Student: The target is a DUF2867 domain-containing protein from Pseudomonas.

Target sequence: MVHPADVPASSVLRMLSTTAWFFDCFARRVTPEQGLTALDAYQRMSRAVPKWINQALWLRDLMVRPFGLKPVAGFNLREQRTPRVGEQLDFFQVAAVTDKELILSLKDSHLDVLISVHLDPNNQLSLTSIVEPHNWLGRLYMRLIAPIHRRVVKAMLGGL

Starting minibinder: MTKKQKRIVKKIFLPFFKKLRKILKKIKNKSKKNGDLDEDDKEFIDLALDFADYAMEILLEDD

In silico complex, binder last:
Amino acid sequence: MVHPADVPASSVLRMLSTTAWFFDCFARRVTPEQGLTALDAYQRMSRAVPKWINQALWLRDLMVRPFGLKPVAGFNLREQRTPRVGEQLDFFQVAAVTDKELILSLKDSHLDVLISVHLDPNNQLSLTSIVEPHNWLGRLYMRLIAPIHRRVVKAMLGGL
Amino acid sequence: MTKKQKRIVKKIFLPFFKKLRKILKKIKNKSKKNGDLDEDDKEFIDLALDFADYAMEILLEDD
């Protein structure tokens, strides 16, 4: 069951979340599996993304193109690999990766996004999103897409 | 957002969302008759309609 949660205390994003313009965190319980890492969990969610999410991202790209936001294209459109820090994973850049936490970033002229996938010792998987707009257009964009963002996060966590 | 910024955003985006809603309703109604859309397409169309309505509410919101 996917539910709202506090940002994990051990998450790299915990402190930043306390001063962020926008943040949310959703969690679910996962079953123990041999070798499961935060990266493994993310890649499973990305592969399981329903088609409507990528359709929504396609529409988003069409709508925002004249305003200079970077296109995102969609989840699971590229070859599945084990990325290194600085490499891309879907439309994000990998900022940090450990067995217990994956940090993804999307930097843009109008807003920055940070994502944490965090796996705690009690097999709770948490997905934290932080958004920092740089200007009024970034603020408007995030206000418009916040309900869709929540639906996407819940669907991704639900598809594990 | 300034009054000028809000007017520009309304002028550009309100017609876009009105047209998007109209097109999506036509597709949804045609699908009811033909029954050809799968569940993902139905989910996308419903999401896009909800978003268009929500976005127009924000754009028409008084300060």
């Amino acid at each position: 069951m996917v539910h709202p949660a506090d940002v994990p205390a051990s998450s790299v994003l915990r402190m930043l979340s306390t001063t962020a313009w926008f943040f949310d965190c959703f969690a679910r319980r996962v079953t123990p599996e041999q070798g499961l890492t935060a990266l493994d969990a993310y890649q499973r969610m990305s592969r399981a993304v329903p088609k409507w999410i990528n359709q929504a991202l396609w529409l988003r790209d069409l709508m925002v193109r004249p305003f200079g936001l970077k296109p995102v294209a969609g989840f699971n459109l590229r070859e599945q690999r084990t990325p290194r820090v600085g490499e891309q994973l879907d439309f994000f850049q990998v900022a940090a990766v450990t067995d217990k936490e994956l940090i993804l970033s999307l930097k843009d002229s109008h807003l920055d996004v940070l994502i944490s996938v965090h796996l705690d010792p009690n097999n709770q998987l948490s997905l934290t999103s932080i958004v920092e707009p740089h200007n009024w257009l970034g603020r408007l964009y995030m206000r418009l897409i916040a309900p869709i963002h929540r639906r996407v996060v819940k669907a991704m966590l639900g598809g594990l | 957002m300034t009054k000028k910024q809000k007017r520009i955003v309304k002028k550009i985006f309100l017609p876009f969302f009105k047209k998007l809603r109209k097109i999506l309703k036509k597709i949804k109604n045609k699908s009811k008759k033909n029954g050809d859309l799968d569940e993902d397409d139905k989910e996308f169309i419903d999401l896009a309609l909800d978003f268009a309505d929500y976005a127009m509410e924000i754009l028409l919101e008084d300060d």

All structures and binding outcomes here are computed predictions, not measurements.

What does the binder mutation F44->D do?

Tutor: It gives a predicted loss. F44, on the binder's second helix, lies against target W52, Q55, A56 and L59, and with aspartate the binder has no reliable placement. A short, charged side chain probably cannot cover this mostly nonpolar patch. The starting sequence remains the working design.

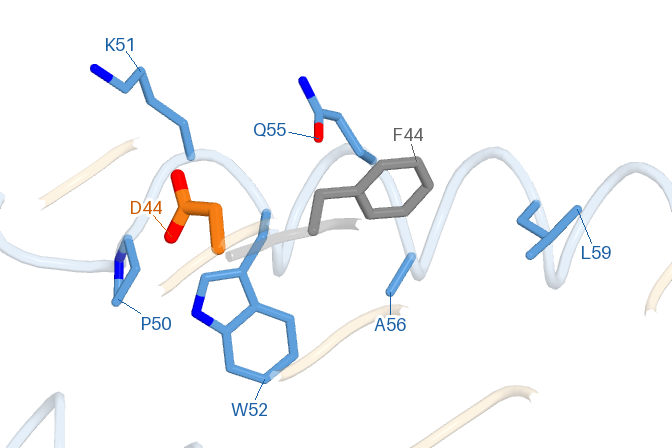
F44->D beside target P50, K51, W52, Q55, A56 and L59, with the old side chain gray, the new one orange and target residues blue. These views use one predicted model apiece and draw its polar contacts as dashes; the discussion ignores those that don't recur across predictions.

Student: What about L20->R, on the first helix?

Tutor: That is expected to hurt, so it is dropped. Binder L20 meets target L59, whereas the arginine variant has an uncertain pose. A charged group is presumably a poor partner for that leucine.

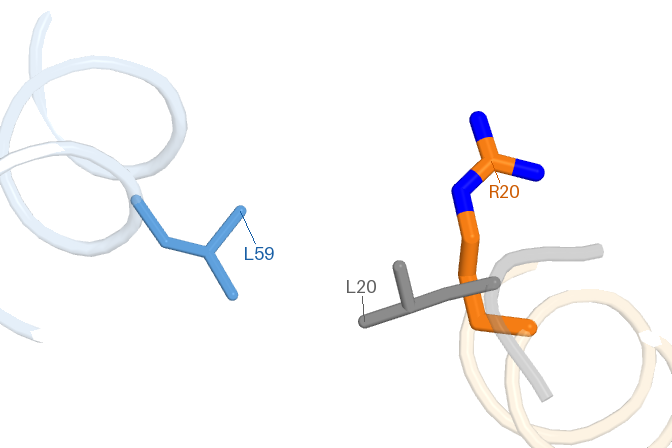
L20->R next to target L59.

Student: And F44->K?

Tutor: This is a poorer predicted binder, with no dependable fit to replace the ring's packing around target W52 and L59. Both charges lose here, suggesting that the patch needs a hydrophobic partner. F44 stays.

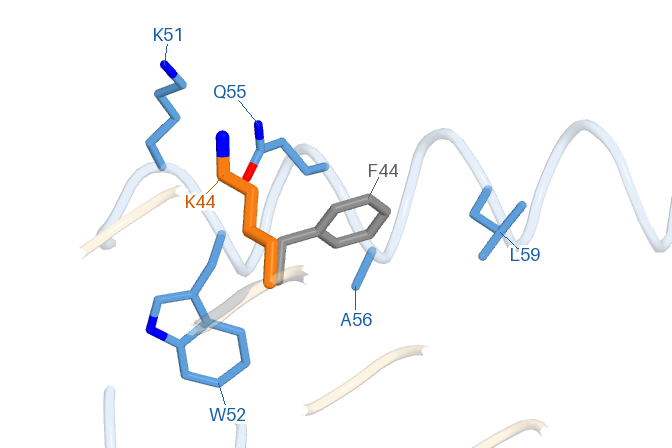
F44->K, overlaid on the earlier pose, with target K51, W52, Q55, A56 and L59.

Student: How does F44->M/L47->Y fare?

Tutor: The pair brings a predicted loss and is discarded. Binder L47 touches target W52, I148 and R151, sharing W52 with F44. A flexible methionine and a bulkier tyrosine may disturb that joint packing, but the variant's pose is unclear and neither mutation is isolated.

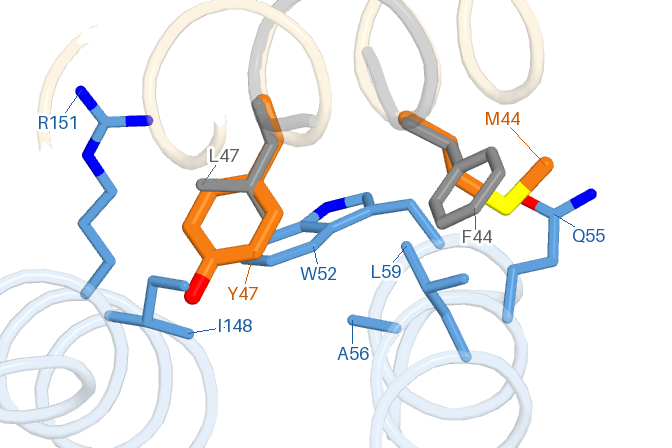
F44->M/L47->Y, overlaid on the earlier pose, with target W52, Q55, A56, L59, I148 and R151.

Student: What comes of M1->I/L20->Q/F44->L/D50->K?

Tutor: This step is expected to hurt and is not kept. Beforehand, binder M1 touches target W136, L20 and F44 share target L59, and D50 forms a salt bridge with target R151. Afterward, no convincing arrangement emerges. Lysine could repel R151 and glutamine could weaken the nonpolar packing, though the blame cannot be divided.

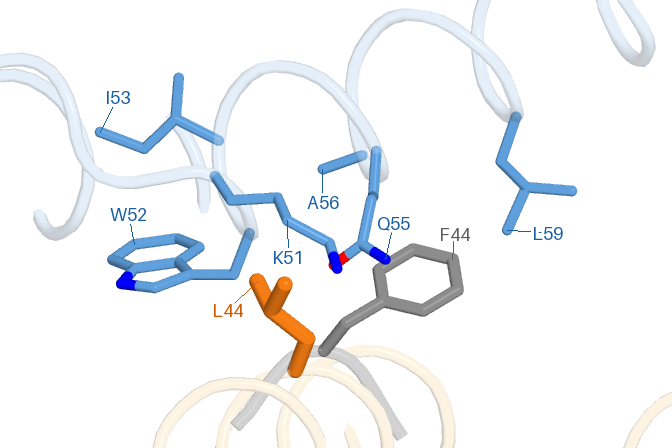
F44->L, overlaid on the earlier pose, with target K51, W52, I53, Q55, A56 and L59.

Student: What does K10->R do?

Tutor: It yields a predicted gain and enters the working design. Neither lysine nor arginine at this first-helix position keeps a steady contact with the target, so the contacts do not explain the result.

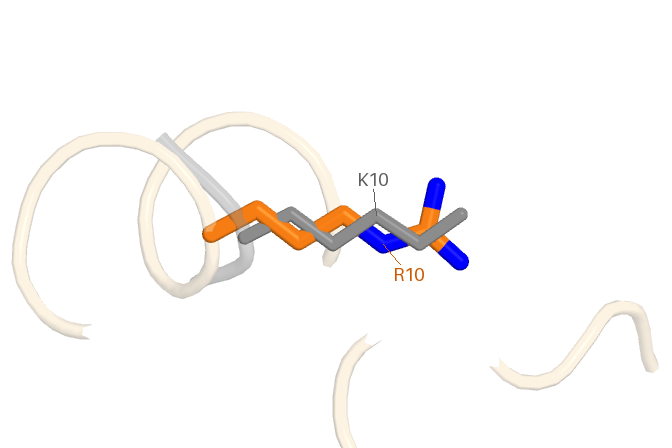
K10->R, with no target residue near enough to draw.

Student: And F13->M/F16->K/F17->I/A55->I?

Tutor: That makes a much poorer predicted binder, so it is set aside. The binder's three first-helix phenylalanines gather around target M63, with F13 also reaching F67, while binder A55 grazes target L144. The variant cannot be placed reliably. Removing three rings and adding a charge plausibly dismantles a hydrophobic cluster.

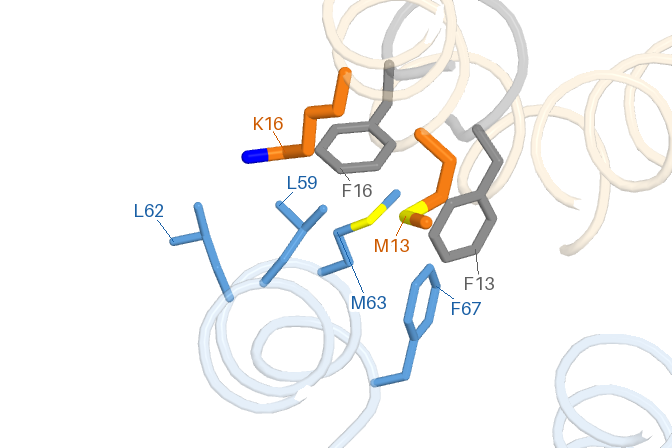
F13->M/F16->K near target L59, L62, M63 and F67.

Student: How about D41->Y/F44->M?

Tutor: The predicted loss is large, and neither is kept. Binder D41 makes a salt bridge with target K51 and a hydrogen bond to Q55. Tyrosine lacks the charge for that bridge, and methionine removes the neighboring ring. Either could account for the variant's uncertain pose.

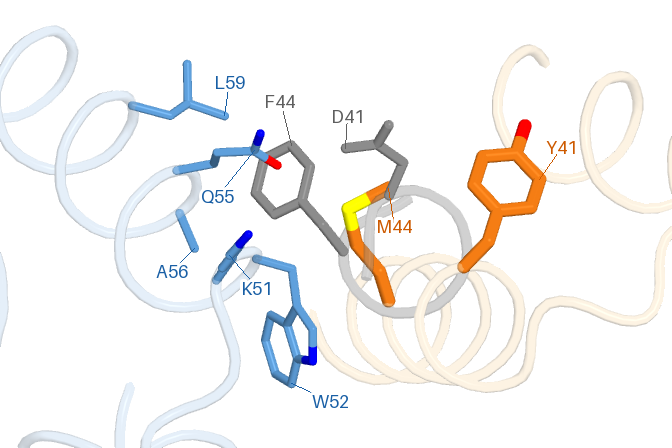
D41->Y/F44->M with target K51, W52, Q55, A56 and L59.

Student: What happens with I8->F/F13->W?

Tutor: This is a much better predicted binder, and both mutations join R10 in the working design. Binder I8 has no lasting target contact, but F8 rests against target F67. W13 keeps the old ring's contacts with target M63 and F67, extends to L137, L140 and L144, and hydrogen-bonds to the M63 backbone. Tryptophan's larger ring and NH donor seem suited to spanning these two helical stretches, although F8 may share the credit.

Elsewhere, binder M1 gains target L140 and binder I12 gains target P66, while D50 loses its bridge to target R151.

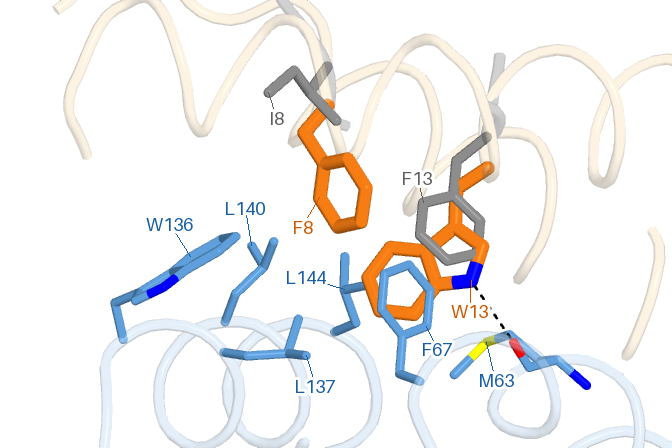
I8->F/F13->W with target M63, F67, W136, L137, L140 and L144.

Student: What does F44->L do by itself?

Tutor: It is expected to hurt badly, so F44 remains. The ring's packing on target W52, Q55, A56 and L59 gives way to an ill-defined complex. Leucine is also hydrophobic, which suggests that this patch needs phenylalanine's size or flat shape as well.

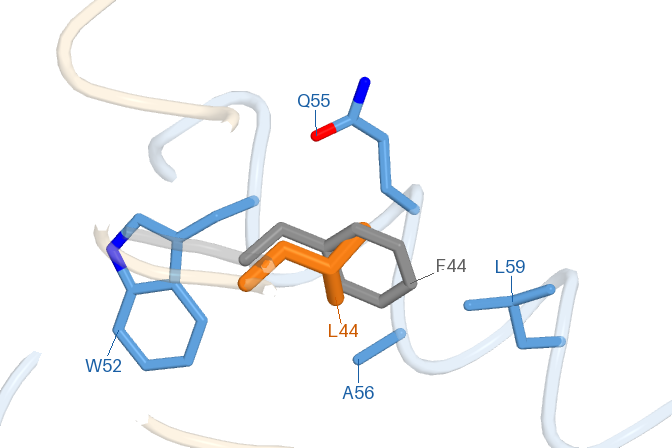
F44->L facing target W52, Q55, A56 and L59.

Student: And W13->Y/D41->E?

Tutor: A large predicted loss rules this pair out. Y13 retains the hydrogen bond to target M63's backbone and the contact with F67, but stops packing against M63, L137, L140 and L144. E41 keeps the negative charge yet holds neither target K51 nor Q55, perhaps because it is longer. Binder F8 and I12 also lose their contacts around target P66 and F67. The bridge from D50 to target R151 returns without making up the difference.

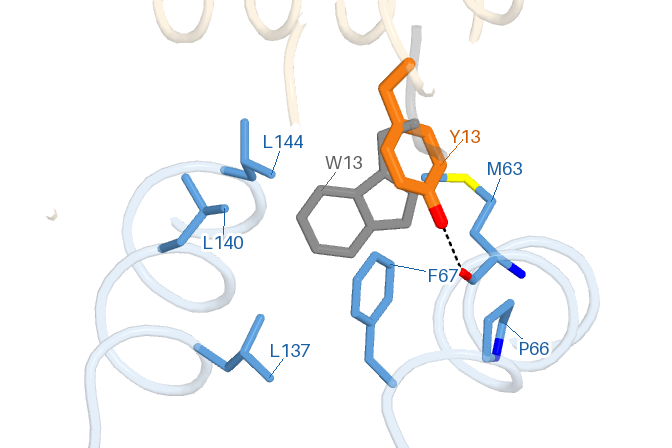
W13->Y among target M63, P66, F67, L137, L140 and L144.

Student: Where does L20->W/F44->S/A55->Y/I58->W lead?

Tutor: To a much poorer predicted binder, which is dropped. In the working design, L20 meets target L59, A55 brushes target L144, and I58 lies against target R143 and L144. Enlarging all three might crowd the interface, while serine would leave F44's patch uncovered. Without a trustworthy pose, both ideas are tentative.

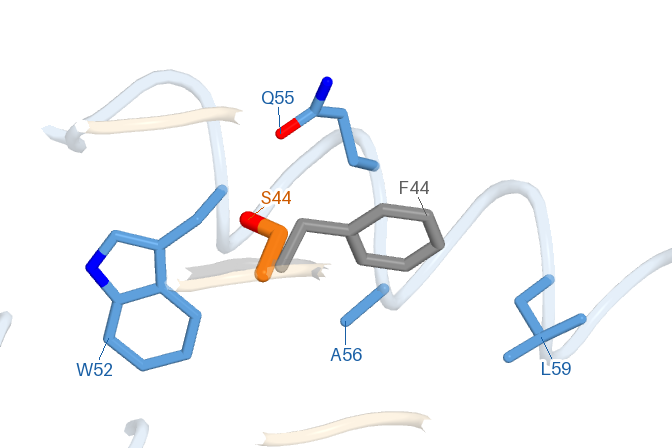
F44->S, overlaid on the earlier pose, with target W52, Q55, A56 and L59.

Student: What about F8->V/F44->Y?

Tutor: Together they are expected to hurt greatly, and both phenylalanines stay. The variant's placement is unresolved. Valine may be too short to reach target F67, and tyrosine's hydroxyl may fit poorly near target W52 and A56, but this step cannot separate the two.

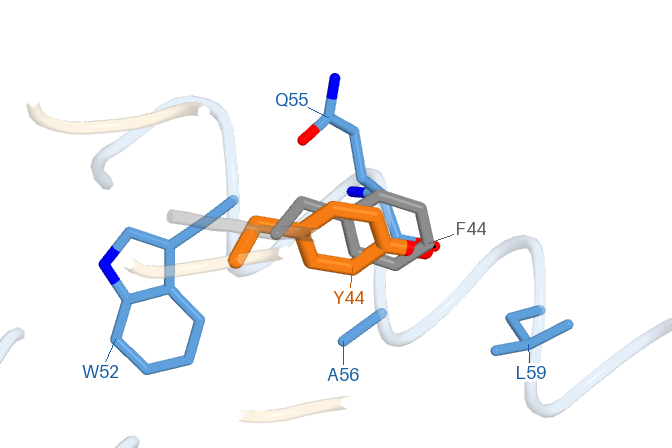
F44->Y beside target W52, Q55, A56 and L59.

Student: How does F51->R turn out?

Tutor: It produces a large predicted loss and is rejected. Binder F51, on the second helix, sits against target M63, L144 and I148, and arginine leaves no credible pose. Burying a charge among those nonpolar side chains is probably costly.

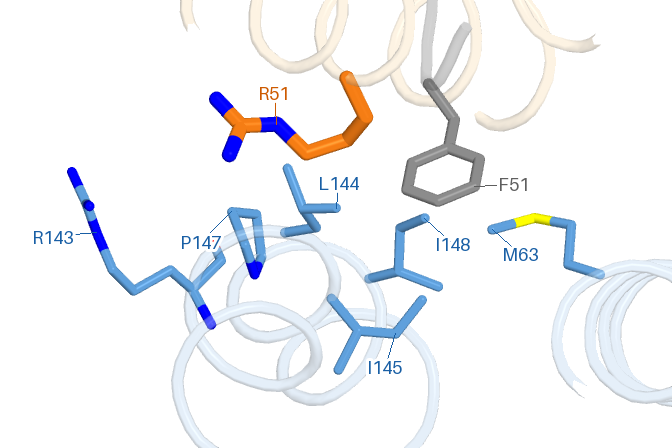
F51->R with target M63, R143, L144, I145, P147 and I148.

Student: And D41->E/A48->V?

Tutor: The result is a far poorer predicted binder, leaving the working design unchanged. Glutamate may misplace the charge that D41 offers target K51 and Q55, and valine may crowd the spot where A48 just skims target L59. The modelled complex is too uncertain to say which matters.

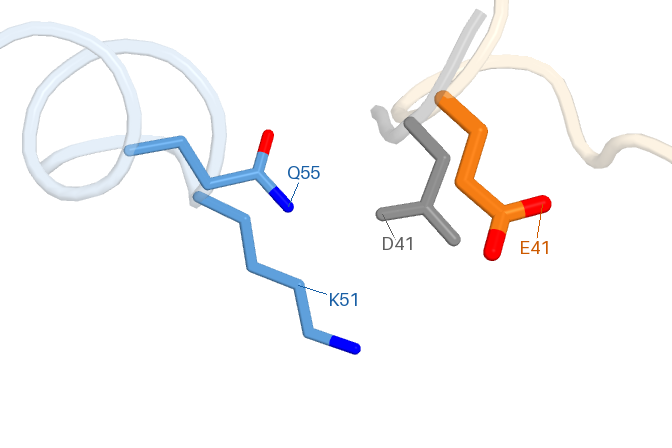
D41->E near target K51 and Q55.

Student: What does W13->F/K18->E give?

Tutor: A large predicted loss, so neither carries forward. F13 still touches target M63 and F67, but lacks the backbone hydrogen bond and the reach to L137, L140 and L144. Binder M1 and I12 lose target L140 and P66 respectively, while D50 regains target R151. Binder position 18 has no steady contact either way, making tryptophan's removal the likelier cause, though the charge reversal could contribute.

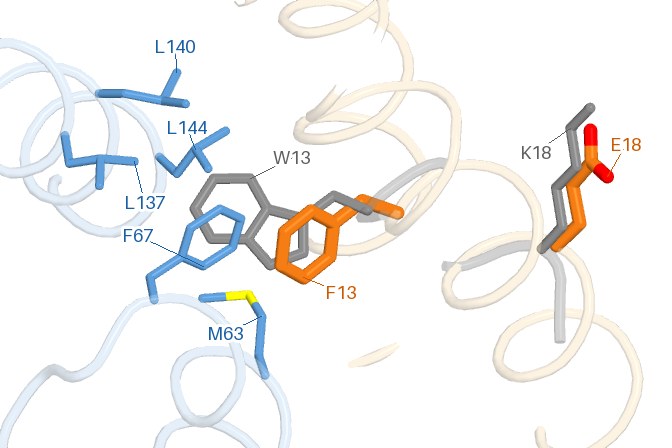
W13->F/K18->E with target M63, F67, L137, L140 and L144.

Student: How about Q5->E/F51->L/A55->S/I58->V?

Tutor: This step is expected to help, and all four enter the working design. E5 keeps glutamine's packing on target W136 and adds a hydrogen bond, for which a carboxylate is a good acceptor. L51 retains target I148 but gives up M63 and L144. S55 settles against target L144, which alanine only grazes, and V58 preserves isoleucine's contacts with target R143 and L144.

The bridge from D50 to target R151 returns, while binder M1 loses target L140 and Y54 loses its hydrogen bond to target R143's backbone. Smaller side chains at 51 and 58 may let the helix sit differently, but no single mutation can be credited.

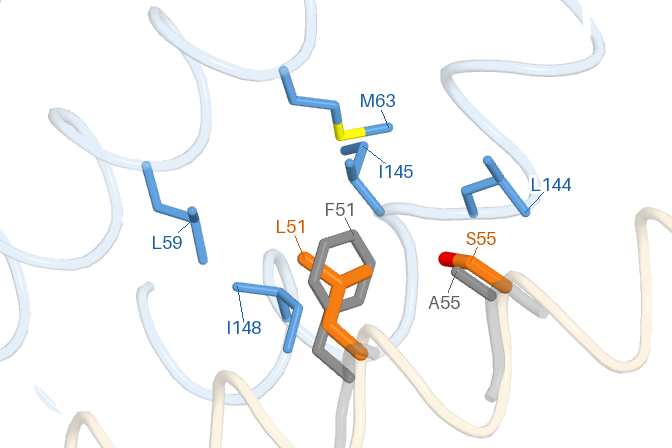
F51->L/A55->S with target L59, M63, L144, I145 and I148.

Student: Which design is best overall?

Tutor: The one carrying Q5->E/I8->F/K10->R/F13->W/F51->L/A55->S/I58->V. It is a much better predicted binder than the start, with a confidently modelled interface.

Final sequence: MTKKEKRFVRKIWLPFFKKLRKILKKIKNKSKKNGDLDEDDKEFIDLALDLADYSMEVLLEDD

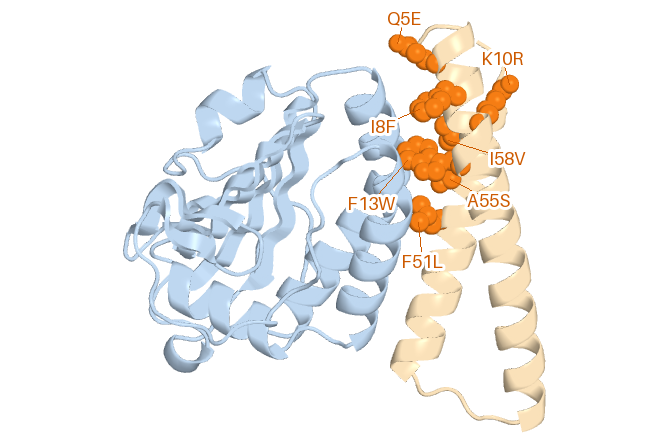
The whole final complex, with the target pale blue, the binder pale orange and side chains that differ from the start as orange spheres.

Student: So what does this target want from a binder?

Tutor: The predictions favor a broad hydrophobic face with two aromatic anchors. Phenylalanine at binder position 44 covers target W52, Q55, A56 and L59. Tryptophan at 13 spans target M63, F67, L137, L140 and L144 and adds a backbone hydrogen bond. Nonpolar binder residues F8, F16, F17, L20 and L47 fill out that face, and position 51 accepts phenylalanine or, alongside its companion mutations, leucine.

Around the edge, the favored design uses acidic side chains: D38 and D41 for target K51, E61 for target R143 and E5 for target W136. The bridge from D50 to target R151 looks less important, since a large predicted gain occurs despite its loss.

The predictions argue against arginine at binder positions 20 and 51, and against either charge, or even leucine, at 44. Smaller rings at 13 and replacements for D41 also look best avoided, though that evidence comes only from combined mutations.